# Reshaping a minibinder against a Micrococcaceae flavin-nucleotide-binding protein

Target, a flavin-nucleotide-binding protein from Micrococcaceae: MSAQPEHGTVQNLSQHDCWEAMRAADVGRLGVIIDGHPEIFPVNFVVDHGTVVFRSAEGSKVDGALSGQPLAFEADGVDDGRAWSVLVKGYAEWPHDVDDAISVVALPLFPWQAGEKNRFVRVVPTEITGRRFPVQTR

Starting binder: MRITEEEFVEEFAEEYARRRGDSSPATLARGREIGRVVWRSAGPSSLRAILAEIRERRRRRRR

Predicted structure:
Amino acid sequence: MSAQPEHGTVQNLSQHDCWEAMRAADVGRLGVIIDGHPEIFPVNFVVDHGTVVFRSAEGSKVDGALSGQPLAFEADGVDDGRAWSVLVKGYAEWPHDVDDAISVVALPLFPWQAGEKNRFVRVVPTEITGRRFPVQTR
Amino acid sequence: MRITEEEFVEEFAEEYARRRGDSSPATLARGREIGRVVWRSAGPSSLRAILAEIRERRRRRRR
């Protein structure tokens, strides 16, 4: 008697597990429409109170396109032989008050290169979905 | 509306200390440290919004 294990089966992650998985990663990919075309940019990020926080270079094409459009943010990784991916859909917000400014400065959000990142940006989710599946080991 | 980094940092530090209920030199120094990071990493519109909030709260406290 052999019940086939569910090898290759994609498992949908709960919202909680999506956020837990993302906390273990520090690089993700931001999807933005620029001049009518989707573009993808790697960003260093942290999870903070159910949002994704990253730094954006002020004056960049990406930074100028963030306002007012729906955004996609993706992160992925491998944990204990299983790959996972999480997609966050949402909108950009910037610190607008003293309390938010204090909190984002305390986040461990380090630039990949010195002097590049100028503004803190949150992706405030309207939807978060995620999947996990086995990775072929040999 | 041309504010210097030092002017922003001092206003930010004063508001930081007020929110903590603590005007000790150590708390003001921490507020200045945070204010400098904000000044150097936030864009002009964010800085204006933050400063406007600081100044609006100051006005309300005088009432």
């Amino acid at each position: 008697m052999s019940a086939q294990p569910e090898h290759g089966t994609v498992q949908n992650l709960s919202q909680h597990d999506c956020w837990e998985a993302m906390r273990a990663a520090d690089v993700g990919r931001l999807g933005v429409i620029i001049d009518g075309h989707p573009e993808i940019f790697p960003v260093n990020f942290v999870v903070d109170h159910g949002t994704v926080v990253f730094r954006s270079a002020e004056g960049s094409k990406v930074d100028g396109a963030l306002s007012g459009q729906p955004l996609a943010f993706e992160a992925d990784g491998v944990d204990d032989g299983r790959a996972w991916s999480v997609l966050v859909k949402g909108y950009a917000e910037w610190p607008h008050d003293v309390d938010d400014a204090i909190s984002v400065v305390a986040l461990p959000l380090f630039p990949w290169q010195a002097g590049e990142k100028n503004r803190f940006v949150r992706v405030v989710p309207t939807e978060i979905t995620g999947r996990r599946f086995p990775v072929q080991t040999r | 509306m041309r504010i210097t980094e030092e002017e922003f940092v001092e206003e930010f530090a004063e508001e930081y200390a007020r929110r903590r209920g603590d005007s000790s030199p150590a708390t003001l120094a921490r507020g200045r440290e945070i204010g400098r990071v904000v000044w150097r990493s936030a864009g002009p519109s964010s800085l204006r919004a933050i400063l406007a909030e600081i100044r609006e709260r100051r006005r309300r406290r005088r009432r």

All structures and outcomes here come from computation, and no affinity is measured.

## 1. Is the binder predicted to bind better with F12I/R19M/A42S/S46F?

No, far worse, and no reliable pose emerges. The replacements remove the binder's Phe12 ring from the target's Val98, Ala101 and Ile102, and the charge that pairs Arg19 with the target's Asp99. Either loss could matter, but four simultaneous changes leave the cause open.

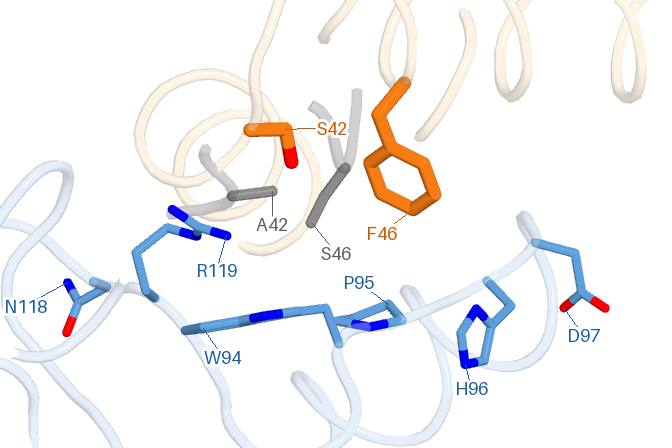
S46F and A42S near the target's Trp94, Pro95 and Arg119, with old side chains gray, new ones orange and target residues blue. Dashes in these pictures mark polar contacts in a single prediction; some don't hold up in repeat predictions, and the text doesn't count them.

## 2. Is the modelled interaction likely to be reinforced by S46V?

No, likely undermined, with the pose uncertain. Ser46, in the binder's third helix, only grazes the target's Trp94 and Pro95. Its small size or its hydroxyl may nonetheless matter, and valine gives up both.

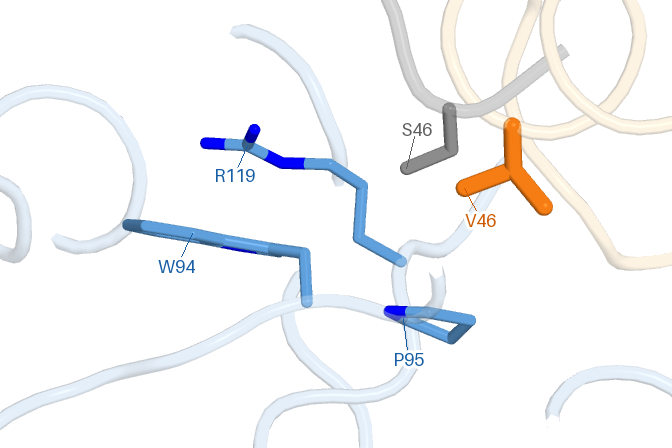
S46V beside the target's Trp94, Pro95 and Arg119.

## 3. Is predicted binding stronger or weaker with A42G/G43L/I50S?

Much weaker, with no dependable pose. Serine lacks the bulk that the binder's Ile50 rests against the target's Asp97, though the two loop replacements could be equally responsible.

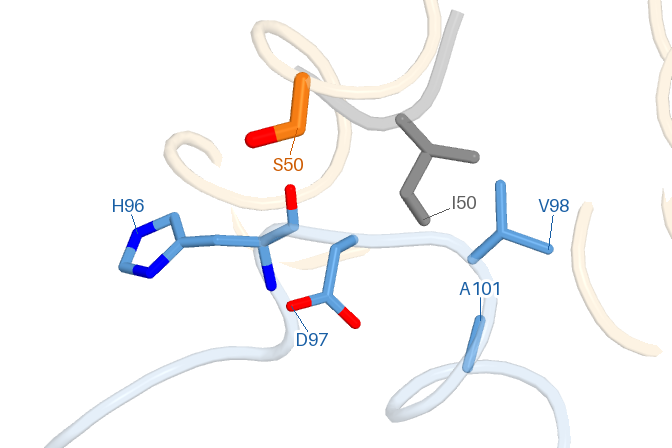
I50S overlaid on the earlier pose, near the target's His96, Asp97 and Val98.

## 4. Could F12L cost the binder some of its predicted grip?

Yes, the grip loosens. Phe12, in the binder's first helix, covers the target's Val98, Ala101 and Ile102, whereas leucine makes no lasting contact. The binder's Ala49 also leaves the target's His96. This hydrophobic patch seems to need the reach of the ring.

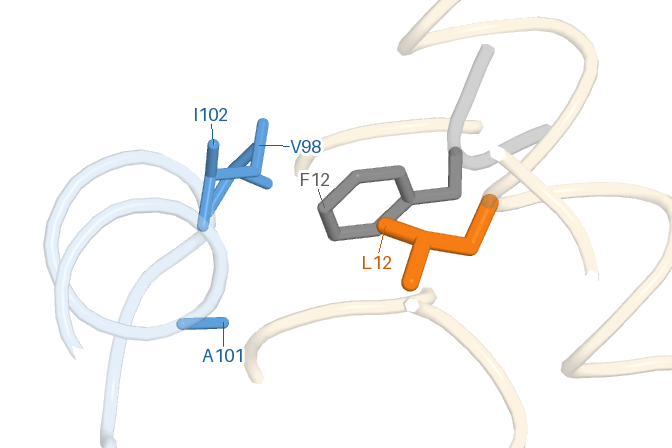
F12L facing the target's Val98, Ala101 and Ile102.

## 5. Does the binder bind better in the model with F12L/S41G/G43P?

Yes, better, and this mutant becomes the best design so far. The binder's backbone hydrogen bond at position 41 moves from the target's Arg119 to Phe120, and Pro43 settles against the target's Trp94 and Arg119. The binder's Val37, Arg40 and Ile50 gain contacts too.

Leu12 merely brushes the target's Val98 and was unfavorable alone, so the other two replacements probably supply the gain. Glycine's flexibility and proline's rigidity may together shape the turn after the second helix.

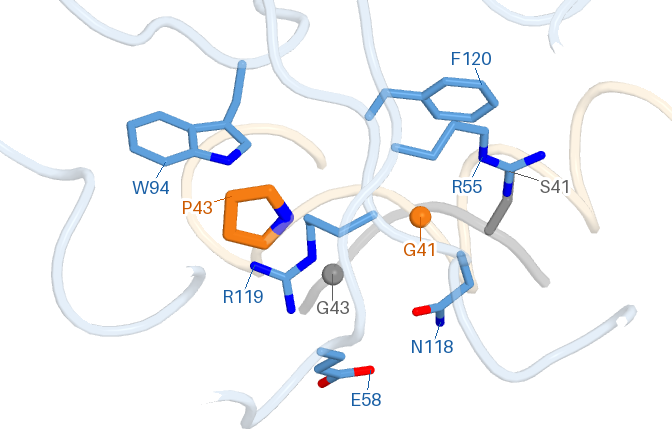
S41G and G43P near the target's Trp94, Arg119 and Phe120.

## 6. Is the computed interaction likely to be reinforced by A42L?

Yes, likely reinforced, and the replacement is kept. In the binder's loop, Ala42 hardly reaches the target's Arg119, while leucine lies against the target's Pro95 and Phe120. Covering these nonpolar rings apparently outweighs the contacts lost by the binder's Glu15 and Ile50.

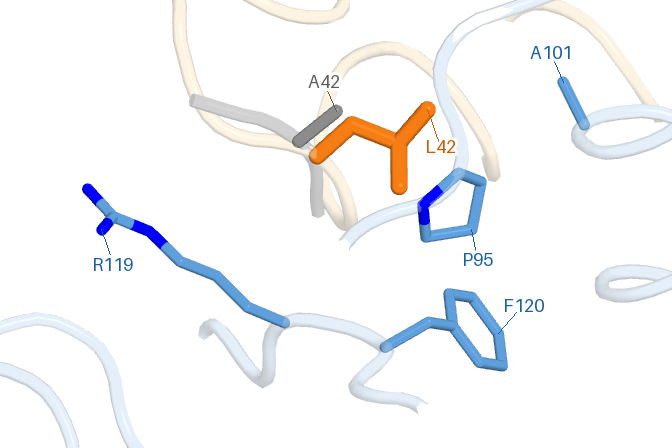
A42L with the target's Pro95, Arg119 and Phe120.

## 7. Which word fits the predicted binding of L12F/Y16F/G35A/V37T, stronger or weaker?

Stronger, and all four replacements carry forward. The binder's restored Phe12 again covers the target's Val98, Ala101 and Ile102. Phe16 keeps tyrosine's contact with the target's Ile102, Thr37 holds the target's Val105 but releases Phe120, and Ala35 stays off the interface.

Elsewhere the binder's Val38 and Ala49 gain contacts while Ile34 and Leu42 lose some. Mutant 4 makes Phe12 a plausible contributor, but its share is not isolated here.

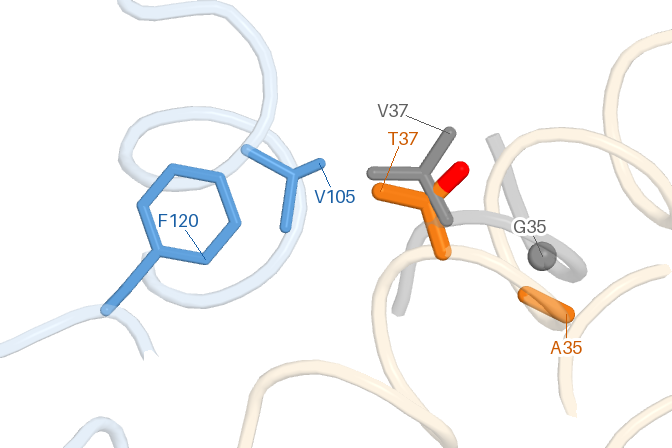
V37T and G35A with the target's Val105 and Phe120.

## 8. Could F16Q/R19K/R40Y/G41N loosen the predicted grip?

Yes, greatly, and the pose shifts. The binder's Lys19 preserves the salt bridge to the target's Asp99, but Gln16 trades the target's Ile102 for Val98, and Asn41 lacks glycine's backbone bond to the target's Phe120. The binder also loses its contacts with the target's Trp94 and Pro95, including a hydrogen bond from Ser46. The salt bridge alone seems unable to hold the arrangement.

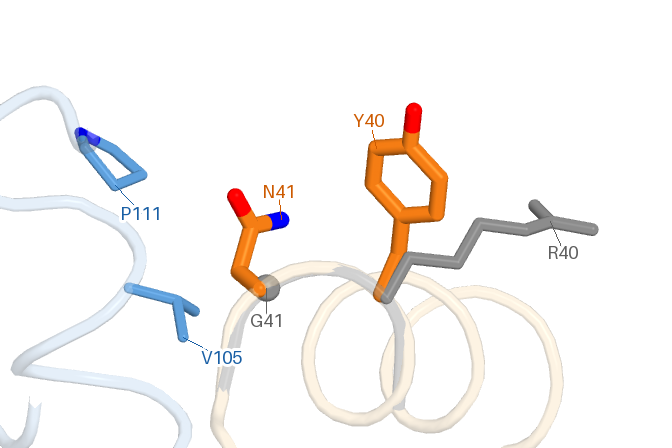
G41N and R40Y near the target's Val105 and Pro111, with the old binder overlaid on the new pose.

## 9. Is the binder expected to bind better with I3V/E6R/A49Y?

No, worse. The binder's positions 3 and 6 lie off the interface, and Tyr49 meets the target's His96 just as alanine does. The binder's Phe12 slips off the target's Ala101, but the contacts do not show which replacement is responsible.

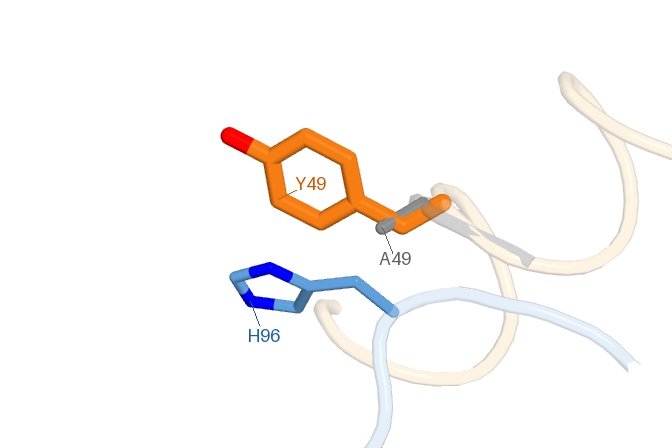
A49Y beside the target's His96.

## 10. Is the predicted interaction likely to be reinforced by I34Q/T37S/P43L?

No, likely undermined severely. The binder's Leu43 leaves the target's Trp94 for Glu58, Lys117, Asn118 and Arg119, polar company for a hydrophobic side chain. Gln34 reaches the target's Ile102, but the binder's Ser37 and Val38 fall back from the target's Val105, and Ser46 loses its hydrogen bond. The new contacts apparently cannot make up for the old.

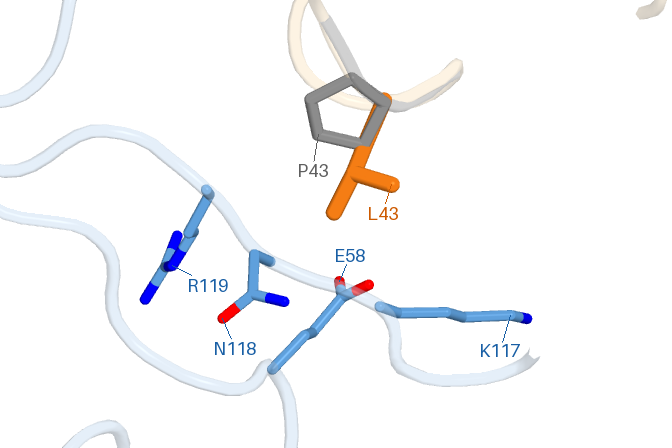
P43L near the target's Glu58, Lys117, Asn118 and Arg119, with the old binder overlaid on the new pose.

## 11. Does F8Y/A49Y/R58K make modelled binding stronger or weaker?

Neither; it is about equal, and the best design so far stays. The binder's positions 8 and 58 make no lasting target contact before or after, and Tyr49 still meets the target's His96. The binder's Ile50 picks up the target's Ala101 without evident net benefit.

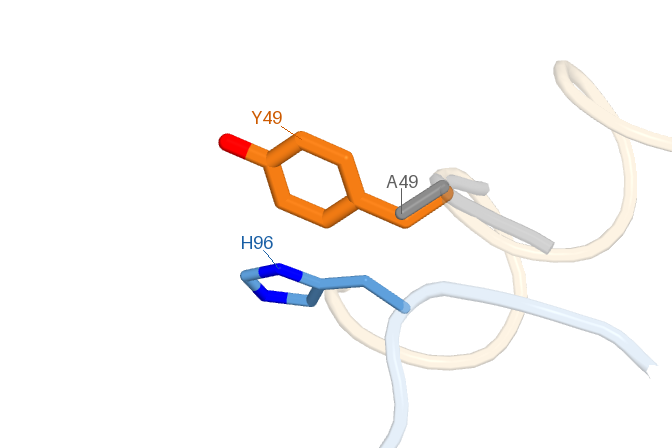
A49Y against the target's His96.

## 12. Could R19E/L42I/P43E/I54L cost the binder some of its expected grip?

Yes, a great deal, and no trustworthy pose remains. Glutamate at the binder's position 19 would face the target's Asp99 with a like charge, a plausible source of repulsion. The other replacements alter side chains resting on the target's Pro95, Trp94 and Val98, so the blame cannot be divided.

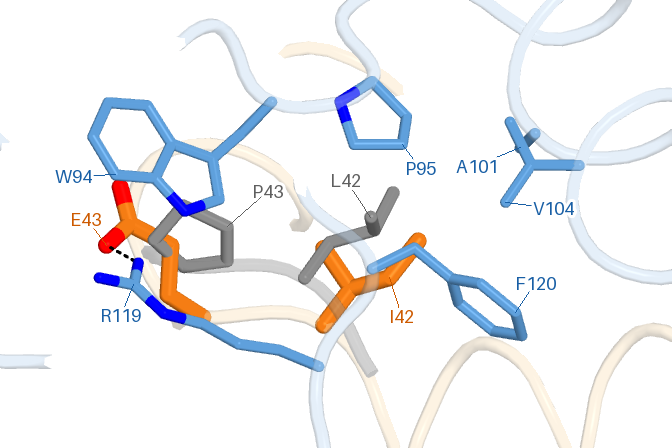
L42I and P43E near the target's Trp94, Pro95 and Phe120.

## 13. Is the binder predicted to bind better with A49Y alone?

No, worse. In the binder's third helix, the large ring finds no partner beyond the target's His96, which alanine already touches. The contacts do not explain the decline. Mutant 11 carries the same tyrosine and holds level, so its other replacements may compensate.

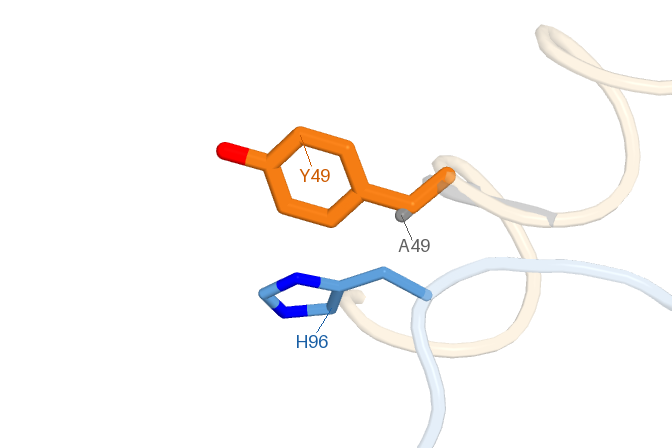
A49Y next to the target's His96.

## 14. Is the modelled interaction likely to be reinforced by S46W?

No, likely undermined badly, leaving no credible pose. In the best design so far, Ser46 hydrogen-bonds to the backbone of the target's Pro95. Tryptophan removes the hydroxyl and adds considerable bulk. Together with S46V, this suggests that the site prefers a small polar residue.

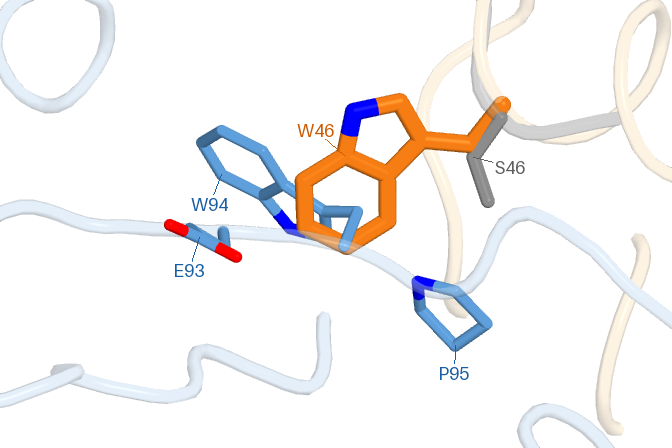
S46W overlaid on the earlier pose, near the target's Glu93, Trp94 and Pro95.

## 15. Is computed binding stronger or weaker with I50V?

Neither; it is about equal, and Ile50 stays. Valine is one carbon shorter yet still touches the target's Pro95, His96, Asp97 and Val98, although the binder's Phe12 loses the target's Ala101. Either branched hydrophobic residue seems sufficient here.

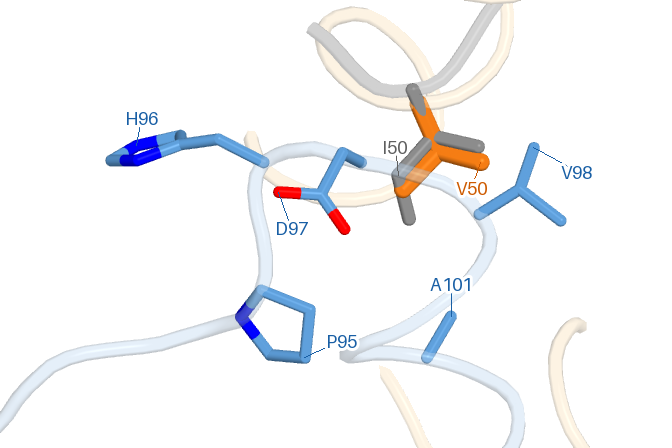
I50V against the target's loop and helix from Pro95 to Ala101.

## 16. Could F12I/E15I/F16I/I54F weaken the predicted grip?

Yes, sharply, and the binder cannot be placed reliably. Both of its rings on the target's Ile102 disappear, while a larger side chain replaces its Ile54 beside the target's Val98. Shape probably matters as well as hydrophobicity, though no single replacement can be blamed.

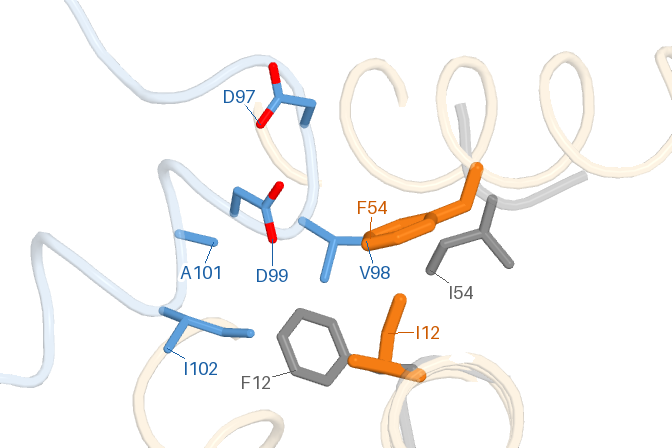
I54F and F12I overlaid on the earlier pose, near the target's Val98, Ala101 and Ile102.

## 17. Does the binder bind better in the model with R19T/R40K/E53R?

No, worse. The binder's Thr19 loses both the salt bridge to the target's Asp99 and the contact with Val98, while Lys40 remains marginal. Arg53 still touches the target's Asp97 but drops glutamate's hydrogen bond to the Val98 backbone. A positive charge near that aspartate looks attractive, yet no salt bridge appears to offset the losses.

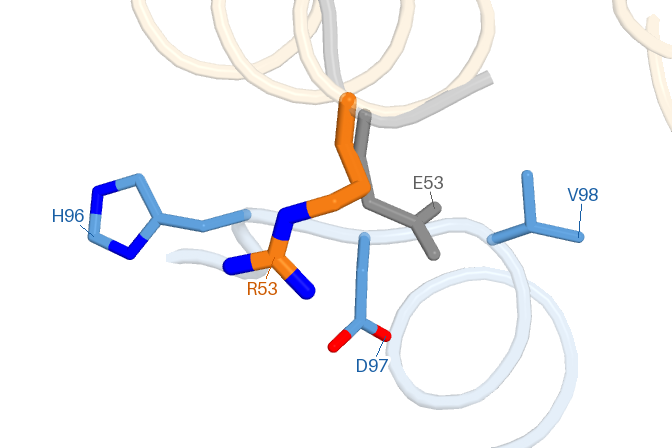
E53R near the target's His96, Asp97 and Val98.

## 18. Is the predicted interaction likely to be reinforced by G41S/L42P/P43N?

No, likely undermined heavily. The binder's Ser41 lacks the backbone bond to the target's Phe120, and Pro42 sits on the target's Trp94 and Arg119 instead of Pro95. Asn43 keeps the target's Trp94, but the binder's Val38 and Ile50 lose the target's Val105 and Val98, respectively. Rebuilding the turn seems to disturb the helices on both sides.

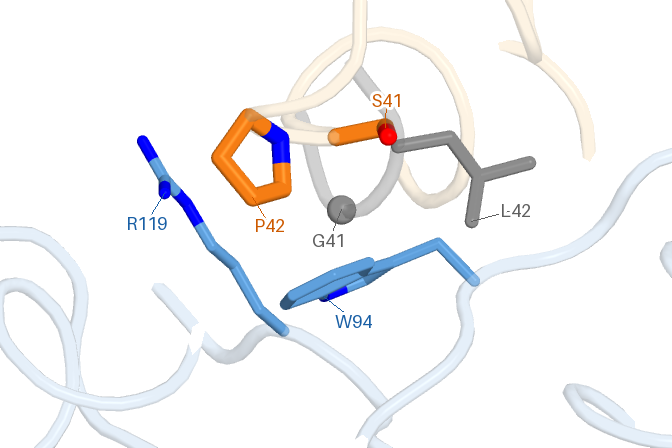
G41S and L42P near the target's Trp94 and Arg119, with the old binder overlaid on the new pose.

## What does this target want from a binder?

The best design overall is mutant 7, which carries Y16F/G35A/V37T/S41G/A42L/G43P relative to the start. It has a confidently modelled interface and is predicted to bind far better than the starting binder.

Final sequence: MRITEEEFVEEFAEEFARRRGDSSPATLARGREIARTVWRGLPPSSLRAILAEIRERRRRRRR

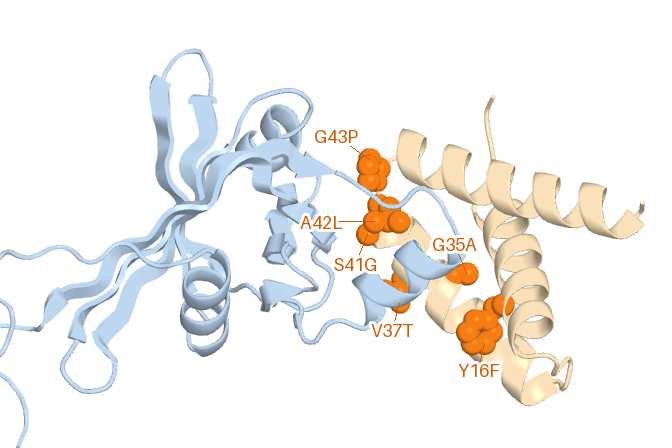
The final complex, with the target pale blue, the binder pale orange and side chains that differ from the start as orange spheres.

The predictions favor hydrophobic cover for the target's helix from Val98 to Val105. The binder's Phe12 has the clearest support, joined by Phe16 on the target's Ile102, Ile54 on Val98, and Thr37 and Val38 on Val105. They also favor the binder's Gly41–Leu42–Pro43 turn, which offers a backbone bond to the target's Phe120 and nonpolar surfaces to Pro95 and Trp94.

Along the target's loop, the binder does best with serine at 46, alanine at 49 and isoleucine or valine at 50. The binder's Arg19 pairs with the target's Asp99, and its Glu53 bonds to the target's Val98 backbone, though neither is tested alone.

The predictions disfavor leucine at the binder's position 12, valine or tryptophan at 46, and tyrosine alone at 49. Combinations that disrupt the finished turn or remove the positive charge at 19 also fare poorly.